Editing a minibinder against a Pirellulaceae OGFr domain protein

The starting design was a helical minibinder of 70 residues, modelled against an opioid growth factor receptor (OGFr) conserved domain-containing protein from Pirellulaceae. Every structure and binding outcome described here was computed, and none was measured.

Target sequence, possibly one domain of the protein: MTSRVVDFYCHEGTDAQGRTVLDMIAMTDSELESHHDIIQWMFPLHETSSVNPDCPLVDEHSAHVLRENIDARQRMHEMITRFGRFLGFELEEEGQFIPDPSLESNRENWHSPMNHNHLRITRVIRSMRLFGFEKEAQAFFDAVSKSAIESQCATERTLAYWKQALEDPVFASIR

Starting binder sequence: SEEYREILKKAIEDNPNISIESAIAILKSYIPHFGNSNELVKIIEEKHPEVFKSKRFQEEFEDLLQEYPP

The two are predicted to dock like this:
């Protein structure tokens, strides 16, 4: 019996709305911004969400499966790439997130105070680490932190949450 | 429900001088049910720029967002 997150990432299972991982990778910027029930499927955690209580959960066993499955790794890499572009960054082959000059409006979309995407960034960092993308999680944190500091869009508290997401033990964040 | 969502949105849109306390109370009702606070934040920014810009509102709203992460 496979978990919902393994079905979704490894075997093209669907979320509660019938959408696959490939459907979510193909979403437009407008869809990524407006849909609040997708981030928990795109970047799953081991914790429930009050916003989407039907979200899939990653336990230690499913994390191991996701880290070893070639399709899940490719799909998470594509998901990271897609969300990076939504935030205004290109993921380079070396694993760095570089601001794309043609995506300035994408950066502006989350460069405002109290933007809900700031909390999505926390989730994305944590989920990347659950999937074993430690190098990319560091690069993503570096890019979004630098961008947020330069634009002055994020509080010190928000920046601290992003750093916690990068540094805390992957399964010990639940209190 | 969609009707409740619209009631909360109109409570901000139709109030010419919403207080910080009232704005936060409406956000507390909205966020746990509907998730995407940016929609309501845009309405507050457009209709009530002085509330949106206040340090007190921003601090209280950030605390609220952290209580209900996505």
């Amino acid at each position: 019996m496979t978990s919902r997150v393994v079905d979704f990432y490894c075997h093209e299972g669907t979320d509660a709305q019938g959408r696959t991982v490939l459907d979510m990778i193909a979403m437009t910027d407008s869809e990524l911004e407006s849909h609040h029930d997708i981030i928990q499927w795109m970047f799953p955690l081991h914790e429930t969400s009050s916003v989407n209580p039907d979200c899939p959960l990653v336990d230690e066993h499913s994390a191991h499966v996701l880290r070893e499955n070639i399709d899940a790794r490719q799909r998470m890499h594509e998901m990271i790439t897609r969300f990076g572009r939504f935030l205004g960054f290109e993921l380079e082959e070396e694993g760095q997130f570089i601001p794309d000059p043609s995506l300035e409006s994408n950066r502006e979309n989350w460069h405002s105070p109290m933007n809900h995407n700031h909390l999505r960034i926390t989730r994305v960092i944590r989920s990347m680490r659950l999937f074993g993308f430690e190098k990319e999680a560091q690069a993503f944190f570096d890019a979004v932190s630098k961008s947020a500091i330069e634009s002055q869009c994020a509080t010190e508290r928000t920046l601290a949450y992003w750093k916690q997401a990068l540094e805390d033990p992957v399964f010990a964040s639940i209190r | 429900s969609e009707e409740y969502r619209e009631i909360l949105k109109k409570a901000i849109e139709d109030n010419p001088n919403i207080s910080i306390e009232s704005a936060i109370a409406i956000l507390k009702s909205y966020i746990p049910h509907f998730g995407n606070s940016n929609e309501l934040v845009k309405i507050i920014e457009e209709k009530h720029p002085e509330v949106f810009k206040s340090k007190r509102f921003q601090e209280e709203f950030e605390d609220l967002l952290q209580e209900y992460p996505p």

The binder rested mainly on its fifth helix. Its Gln58 and Phe61, with Phe52 from helix 4, gathered around Met114 in a target loop. Binder Glu62 hydrogen-bonded to target Thr155 and Thr158, and binder Asp63 formed a salt bridge with target Arg157. Farther along, binder Leu65 and Gln66 lay against target Leu119 and Tyr161, respectively, and the terminal Pro70 reached target Arg123. Binder Asn36 and Asn38 made a separate patch around target His116. Each new design was made from, and compared with, the best one so far, called the parent.

Design 1. The edits were Lys55Glu and Pro69Phe. Lys55, in helix 5, had no lasting target contact, and Pro69, in the tail, grazed target Ser49, Val51 and Leu119. Carrying both edits, the binder was predicted to be weaker than the parent. It could not be placed reliably on the target, so the charge reversal and the bulkier tail remained equally possible causes. Neither was kept.

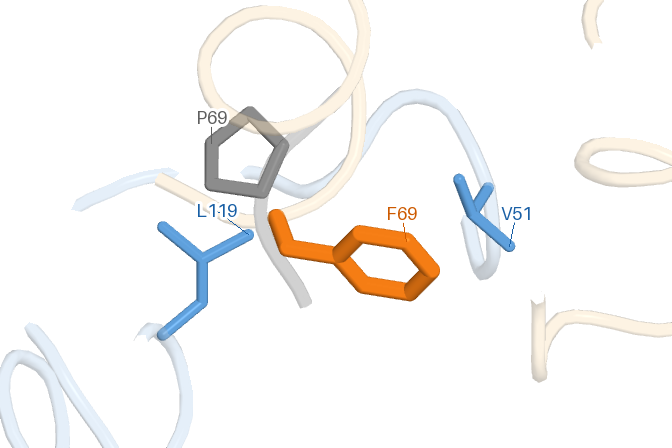
Pro69Phe beside target Val51 and Leu119, with the old side chain in gray, the new one in orange and target residues in blue. Dashes in these pictures mark polar contacts in a single prediction; the description keeps to bonds found in a majority of the models.

Design 2. This design combined Gly35Arg, Asn38Asp, Gln58His and Asp63Glu. Loop residue Gly35 skimmed target Val51, while Asn38, in helix 3, hydrogen-bonded to target Glu33, Asn115 and His116. Gln58 met target Met114, and Asp63 paired with target Arg157. Edited this way, the binder was expected to bind less strongly, and the parent stayed. No dependable complex emerged. Asp38 may have been repelled by target Glu33, but its effect was not isolated.

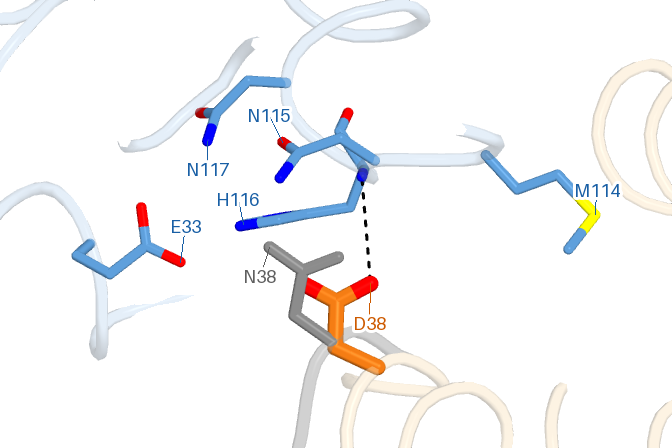
Asn38Asp among target Glu33, Asn115 and His116.

Design 3. The edits were Ser22Ala, Asn38Glu, Phe61Leu and Glu62Asp. Ser22, in helix 2, made no consistent contact; Asn38 bonded to the target's His116 patch, Phe61 leaned on its Met114, and Glu62 bonded to its Thr155 and Thr158. With the parent as baseline, the set lowered predicted affinity and was dropped. The binding geometry was unresolved. The smaller side chains at 61 and 62 may have fallen short of their partners.

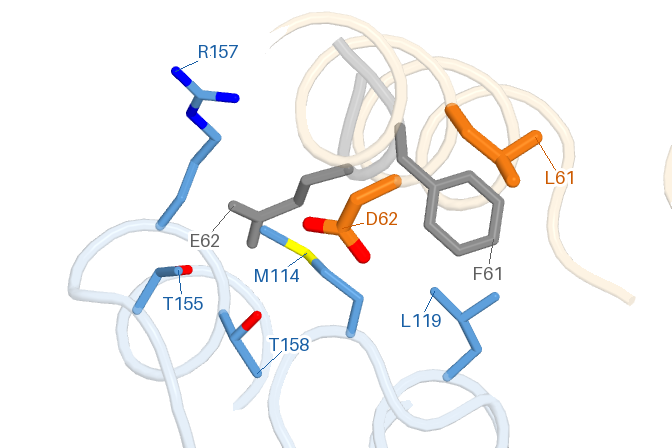
Glu62Asp and Phe61Leu near target Met114, Thr155, Arg157 and Thr158.

Design 4. Phe34Leu and Ser37Leu were combined with Glu62Gln and Asp63Gln. Loop residue Phe34 brushed target His36, and Ser37, in helix 3, brushed target His116; both acidic residues lay by target Arg157. The computed affinity was flagged as down, and the edits were discarded. No trustworthy placement was found. Neutralizing the acids would have removed the salt bridge to that arginine, a plausible part of the loss.

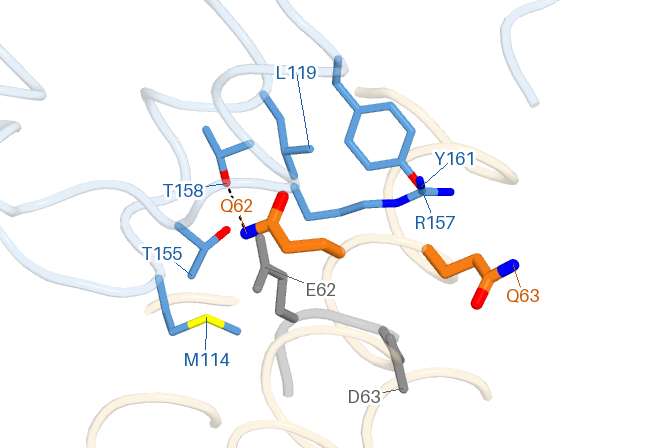
Glu62Gln and Asp63Gln with target Thr155, Arg157, Thr158 and Tyr161.

Design 5. Phe34Met and Phe57Asn replaced aromatic residues in marginal contact with target His36 and Met114, respectively. Bearing these substitutions, the binder was modelled as binding less strongly, so the parent stood. Its position on the target was uncertain, and the faint original contacts explained little. Either ring might have been supporting the binder's own fold.

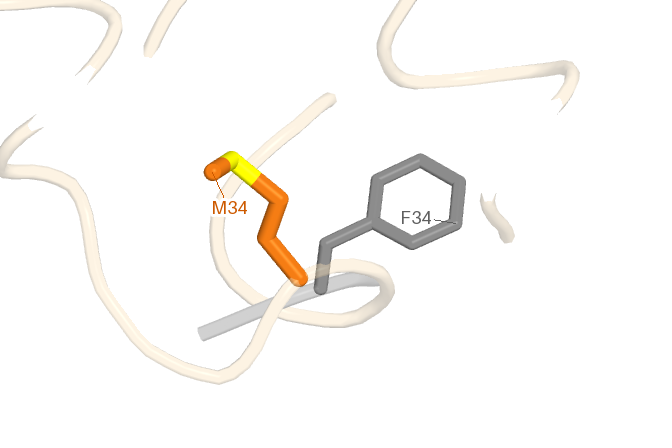
Phe34Met, with no target residue near enough to be drawn.

Design 6. Phe34Arg was made alone, at the loop position that grazed target His36. Carrying it, the binder was predicted to be weaker than the parent, which was retained. No reliable bound arrangement was obtained. Exchanging a hydrophobic ring for a flexible, charged chain may have unsettled the loop in this background.

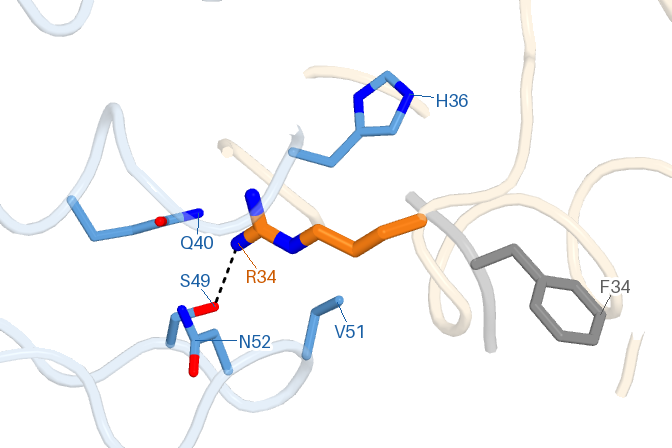
Phe34Arg with target His36, Gln40, Ser49 and Val51.

Design 7. Glu62Lys reversed the charge of the helix 5 residue that bonded to target Thr155 and Thr158 and lay along Arg157. With this edit, the binder was expected to bind less strongly, and it was set aside. Although the complex was poorly defined, the chemistry suggested a reason: lysine cannot accept hydrogen bonds as glutamate does, and its charge would repel the nearby arginine.

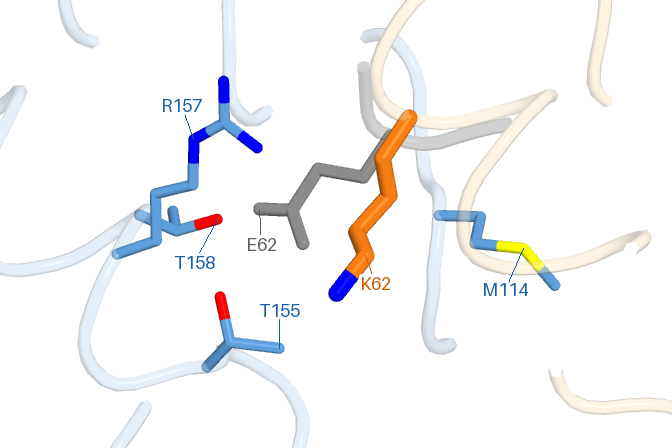
Glu62Lys beside target Met114, Thr155, Arg157 and Thr158.

Design 8. Ser37Gly and Glu62Ser trimmed a residue lightly touching target His116 and the one bonded to target Thr155 and Thr158. Relative to the parent, the pair lowered predicted affinity and was not kept. New contacts could not be assigned. Serine may have been too short to reach the threonines, and glycine may have loosened helix 3.

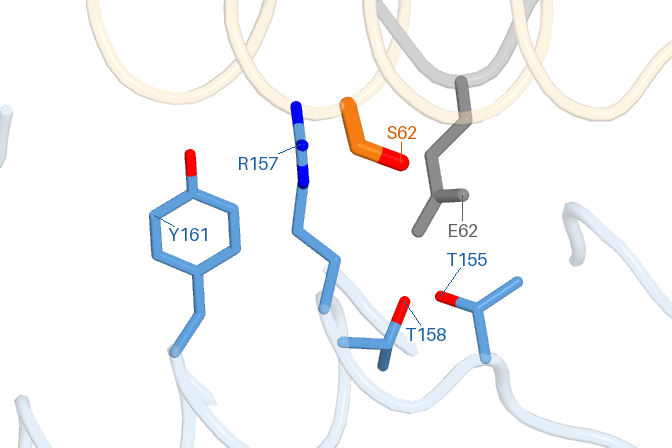
Glu62Ser near target Thr155, Arg157, Thr158 and Tyr161.

Design 9. The edits were Glu62Phe and Pro70Ala. Glu62 engaged the target threonines, while Pro70 rested against target Leu119 and Arg120 and hydrogen-bonded through its backbone to Arg123. The flag on computed affinity read down, leaving the parent in place. The binder found no well-defined position. An oversized ring at 62 or a more flexible terminus could have contributed.

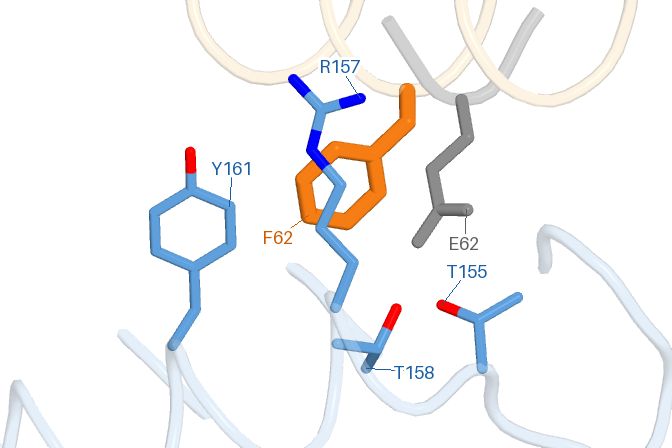
Glu62Phe with target Thr155, Arg157, Thr158 and Tyr161.

Design 10. Phe34Leu, Phe57Ile, Glu62Leu and Leu65Phe were made together. The old phenylalanines skimmed target His36 and Met114, Glu62 bonded to the target threonines, and Leu65 sat against target Leu119. Bearing these edits, the binder was predicted to bind less strongly and was dropped. Its placement was again unreliable. Lost hydrogen bonds at 62 and crowding at 65 were both possible causes.

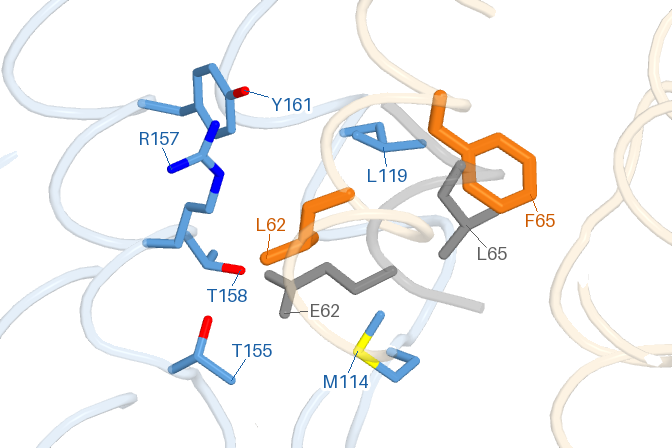
Glu62Leu and Leu65Phe near target Met114, Leu119, Thr158 and Tyr161.

Design 11. Phe34Arg was paired with Leu65Val. Phe34 had slight contact with target His36, and Leu65 met target Leu119. Carrying both, the binder was predicted to be stronger than the parent, and it became the new parent. Val65 still met Leu119, while Arg34 grazed target Ser50 and Pro53. Binder Val41 gained contact with target Met114, and binder Glu59 and Asp63 with target Arg157. Binder Asn38 lost its bond to the target His116 backbone, and Pro70 left target Arg120. Only Leu65Val separated this from design 6, so valine made the difference when Arg34 was present, perhaps by letting helix 5 settle closer.

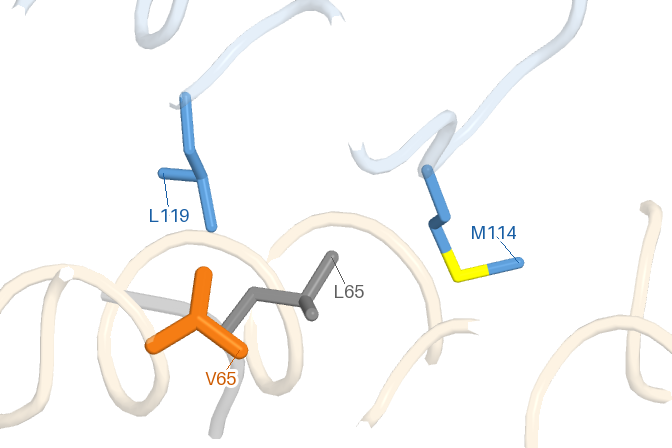
Leu65Val beside target Met114 and Leu119.

Design 12. Pro70Leu changed the terminal residue, which touched target Leu119 and made a backbone hydrogen bond to target Arg123. So edited, the binder was expected to bind less strongly, and proline was retained. There was no dependable complex to inspect. The compact, rigid ring may have helped position the tail, which would also fit the loss in design 9.

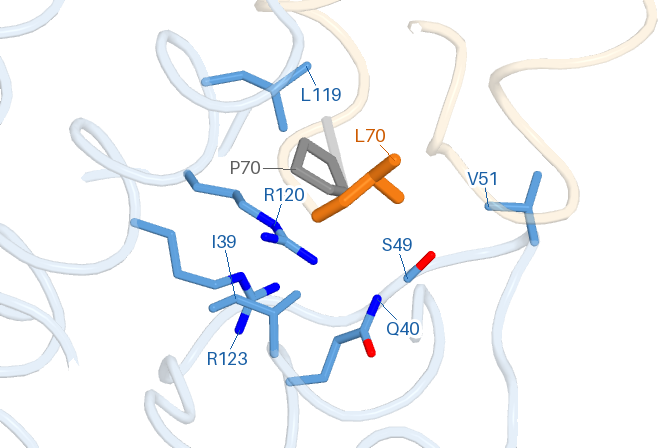
Pro70Leu among target Ser49, Leu119, Arg120 and Arg123.

Design 13. Gln66His altered the helix 5 residue lying against target Tyr161. With the parent as baseline, this single edit greatly raised predicted affinity and was carried forward. His66 kept the Tyr161 contact, reached target Leu119 and Thr122, and hydrogen-bonded to Thr122. Binder Asp63 gained a hydrogen bond to target Tyr161, while binder Glu59 and Glu62 settled against target Thr155 and Thr158, respectively. Hydrogen bonds from binder Asn36 to target His36 and from binder Pro70 to target Arg123 were lost. Histidine probably suited this site because its flat ring offered both a surface for nonpolar neighbours and a nitrogen for the threonine hydroxyl.

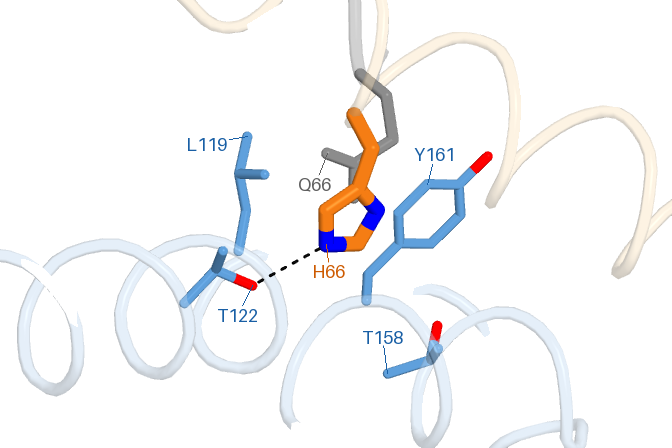
Gln66His with target Leu119, Thr122, Thr158 and Tyr161.

Design 14. Glu59Asp shortened a helix 5 side chain that lay against target Thr155 and Arg157 and formed a salt bridge with the latter. Computed affinity was flagged as sharply down, and the parent stayed. Asp59 only grazed Arg157, and the binder shifted. Its Gln58, Glu62 and Asp63 lost close contact with target Pro113, Thr158 and Arg157, respectively, although the hydrogen bonds lost in design 13 returned. Since the charge was unchanged, reach was the likely problem.

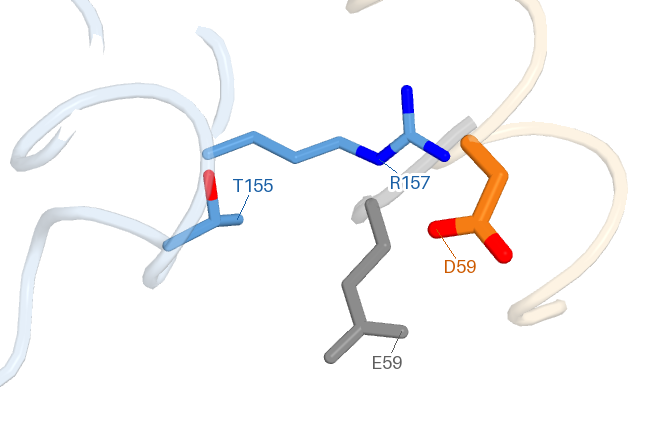
Glu59Asp beside target Thr155 and Arg157.

Design 15. The edits were Asn38Phe, Glu59Asp, Glu62Ile and Pro69Met. In the parent, Asn38 touched target His116, Glu59 paired with target Arg157, Glu62 bonded to the side chains and backbone of target Thr155 and Thr158, and Pro69 brushed target Leu119. Bearing all four, the binder was predicted to bind more strongly and became the parent. It sat differently, with Phe38 against target Met114, Asn115, His116 and Leu119, and Ile62 against target Met114, Thr155, Arg157, Thr158 and Tyr161. Asp59 touched Arg157 without a salt bridge, and Met69 met target Val51. Binder Arg34 settled onto target Pro53, and the binder's Tyr68 backbone bonded to target Ser50, while binder Val41, Phe57 and Gln58 gave up contacts at target Met114 or Pro113. Broader nonpolar contact probably outweighed the lost polar bonds, but no single edit could be credited.

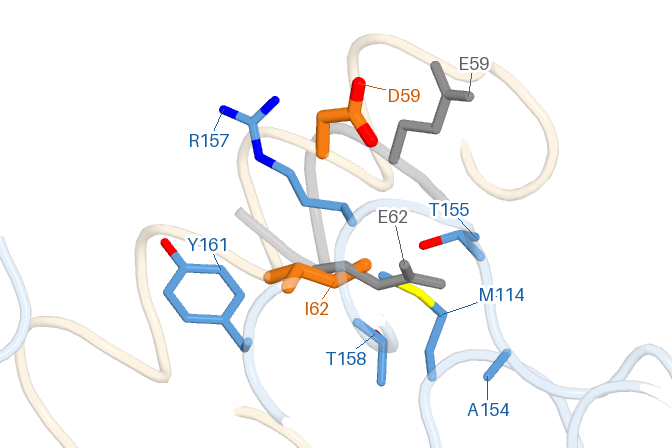
Glu62Ile and Glu59Asp with target Met114, Thr155, Arg157, Thr158 and Tyr161.

Design 16. Arg34Val and Ile62Asn replaced the residue resting on target Pro53 and the one spanning target Met114, Thr155, Arg157, Thr158 and Tyr161. Carrying the pair, the binder was predicted to be weaker than the parent, and neither edit was kept. Val34 made no lasting contact. Asn62 hydrogen-bonded to both threonines and still touched Arg157 and Tyr161, but lost Met114. Binder Asp59 gained a salt bridge to target Arg157, while binder Pro70 lost a backbone bond to target Ser49. The added polar bonds apparently did not repay the contacts given up, though the two edits were not separated.

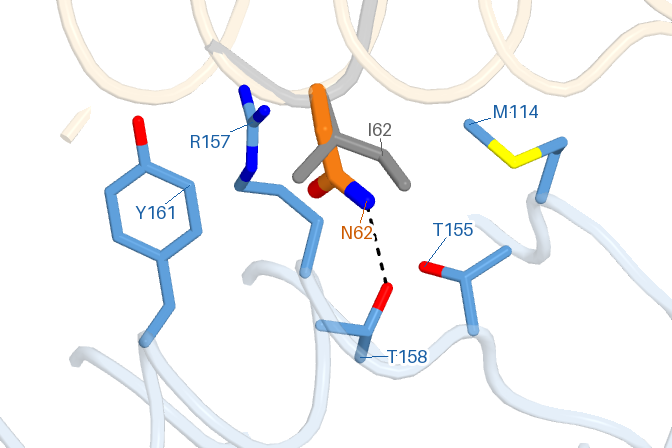
Ile62Asn near target Met114, Thr155, Arg157, Thr158 and Tyr161.

Design 15 was the best overall, with a confidently modelled interface and predicted binding far better than at the start. It carried Phe34Arg, Asn38Phe, Glu59Asp, Glu62Ile, Leu65Val, Gln66His and Pro69Met.

Final binder sequence: SEEYREILKKAIEDNPNISIESAIAILKSYIPHRGNSFELVKIIEEKHPEVFKSKRFQDEFIDLVHEYMP

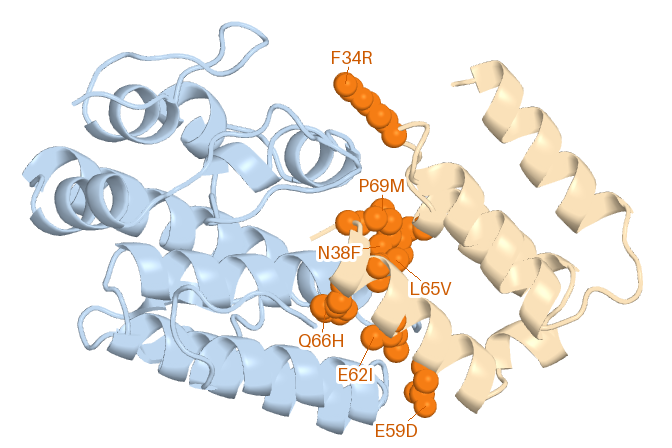
The whole final complex, with the target in pale blue, the binder in pale orange and side chains that differ from the start as orange spheres.

The predictions favored an interface carried by binder helix 5. The clearest preference was histidine at 66, bonding to target Thr122 beside Leu119 and Tyr161. At 65, compact valine was preferred to leucine, at least alongside Arg34. Binder Asp63 linked target Arg157 and Tyr161, and binder Phe52 and Phe61 covered target Met114, though none was edited alone. Nonpolar Phe38, Ile62 and Met69 were favored as part of a group, with the tail backbone bonding to target Ser49, Ser50 and Arg123.

The predictions disfavored lysine at 62, leucine in place of the terminal proline, and Arg34 without Val65. Hydrophobicity at 62 was no guarantee, since designs with leucine or phenylalanine there lost ground. Position 59 favored glutamate's reach to target Arg157 while Glu62 was present, and aspartate was tolerated only together with the edits at 38, 62 and 69.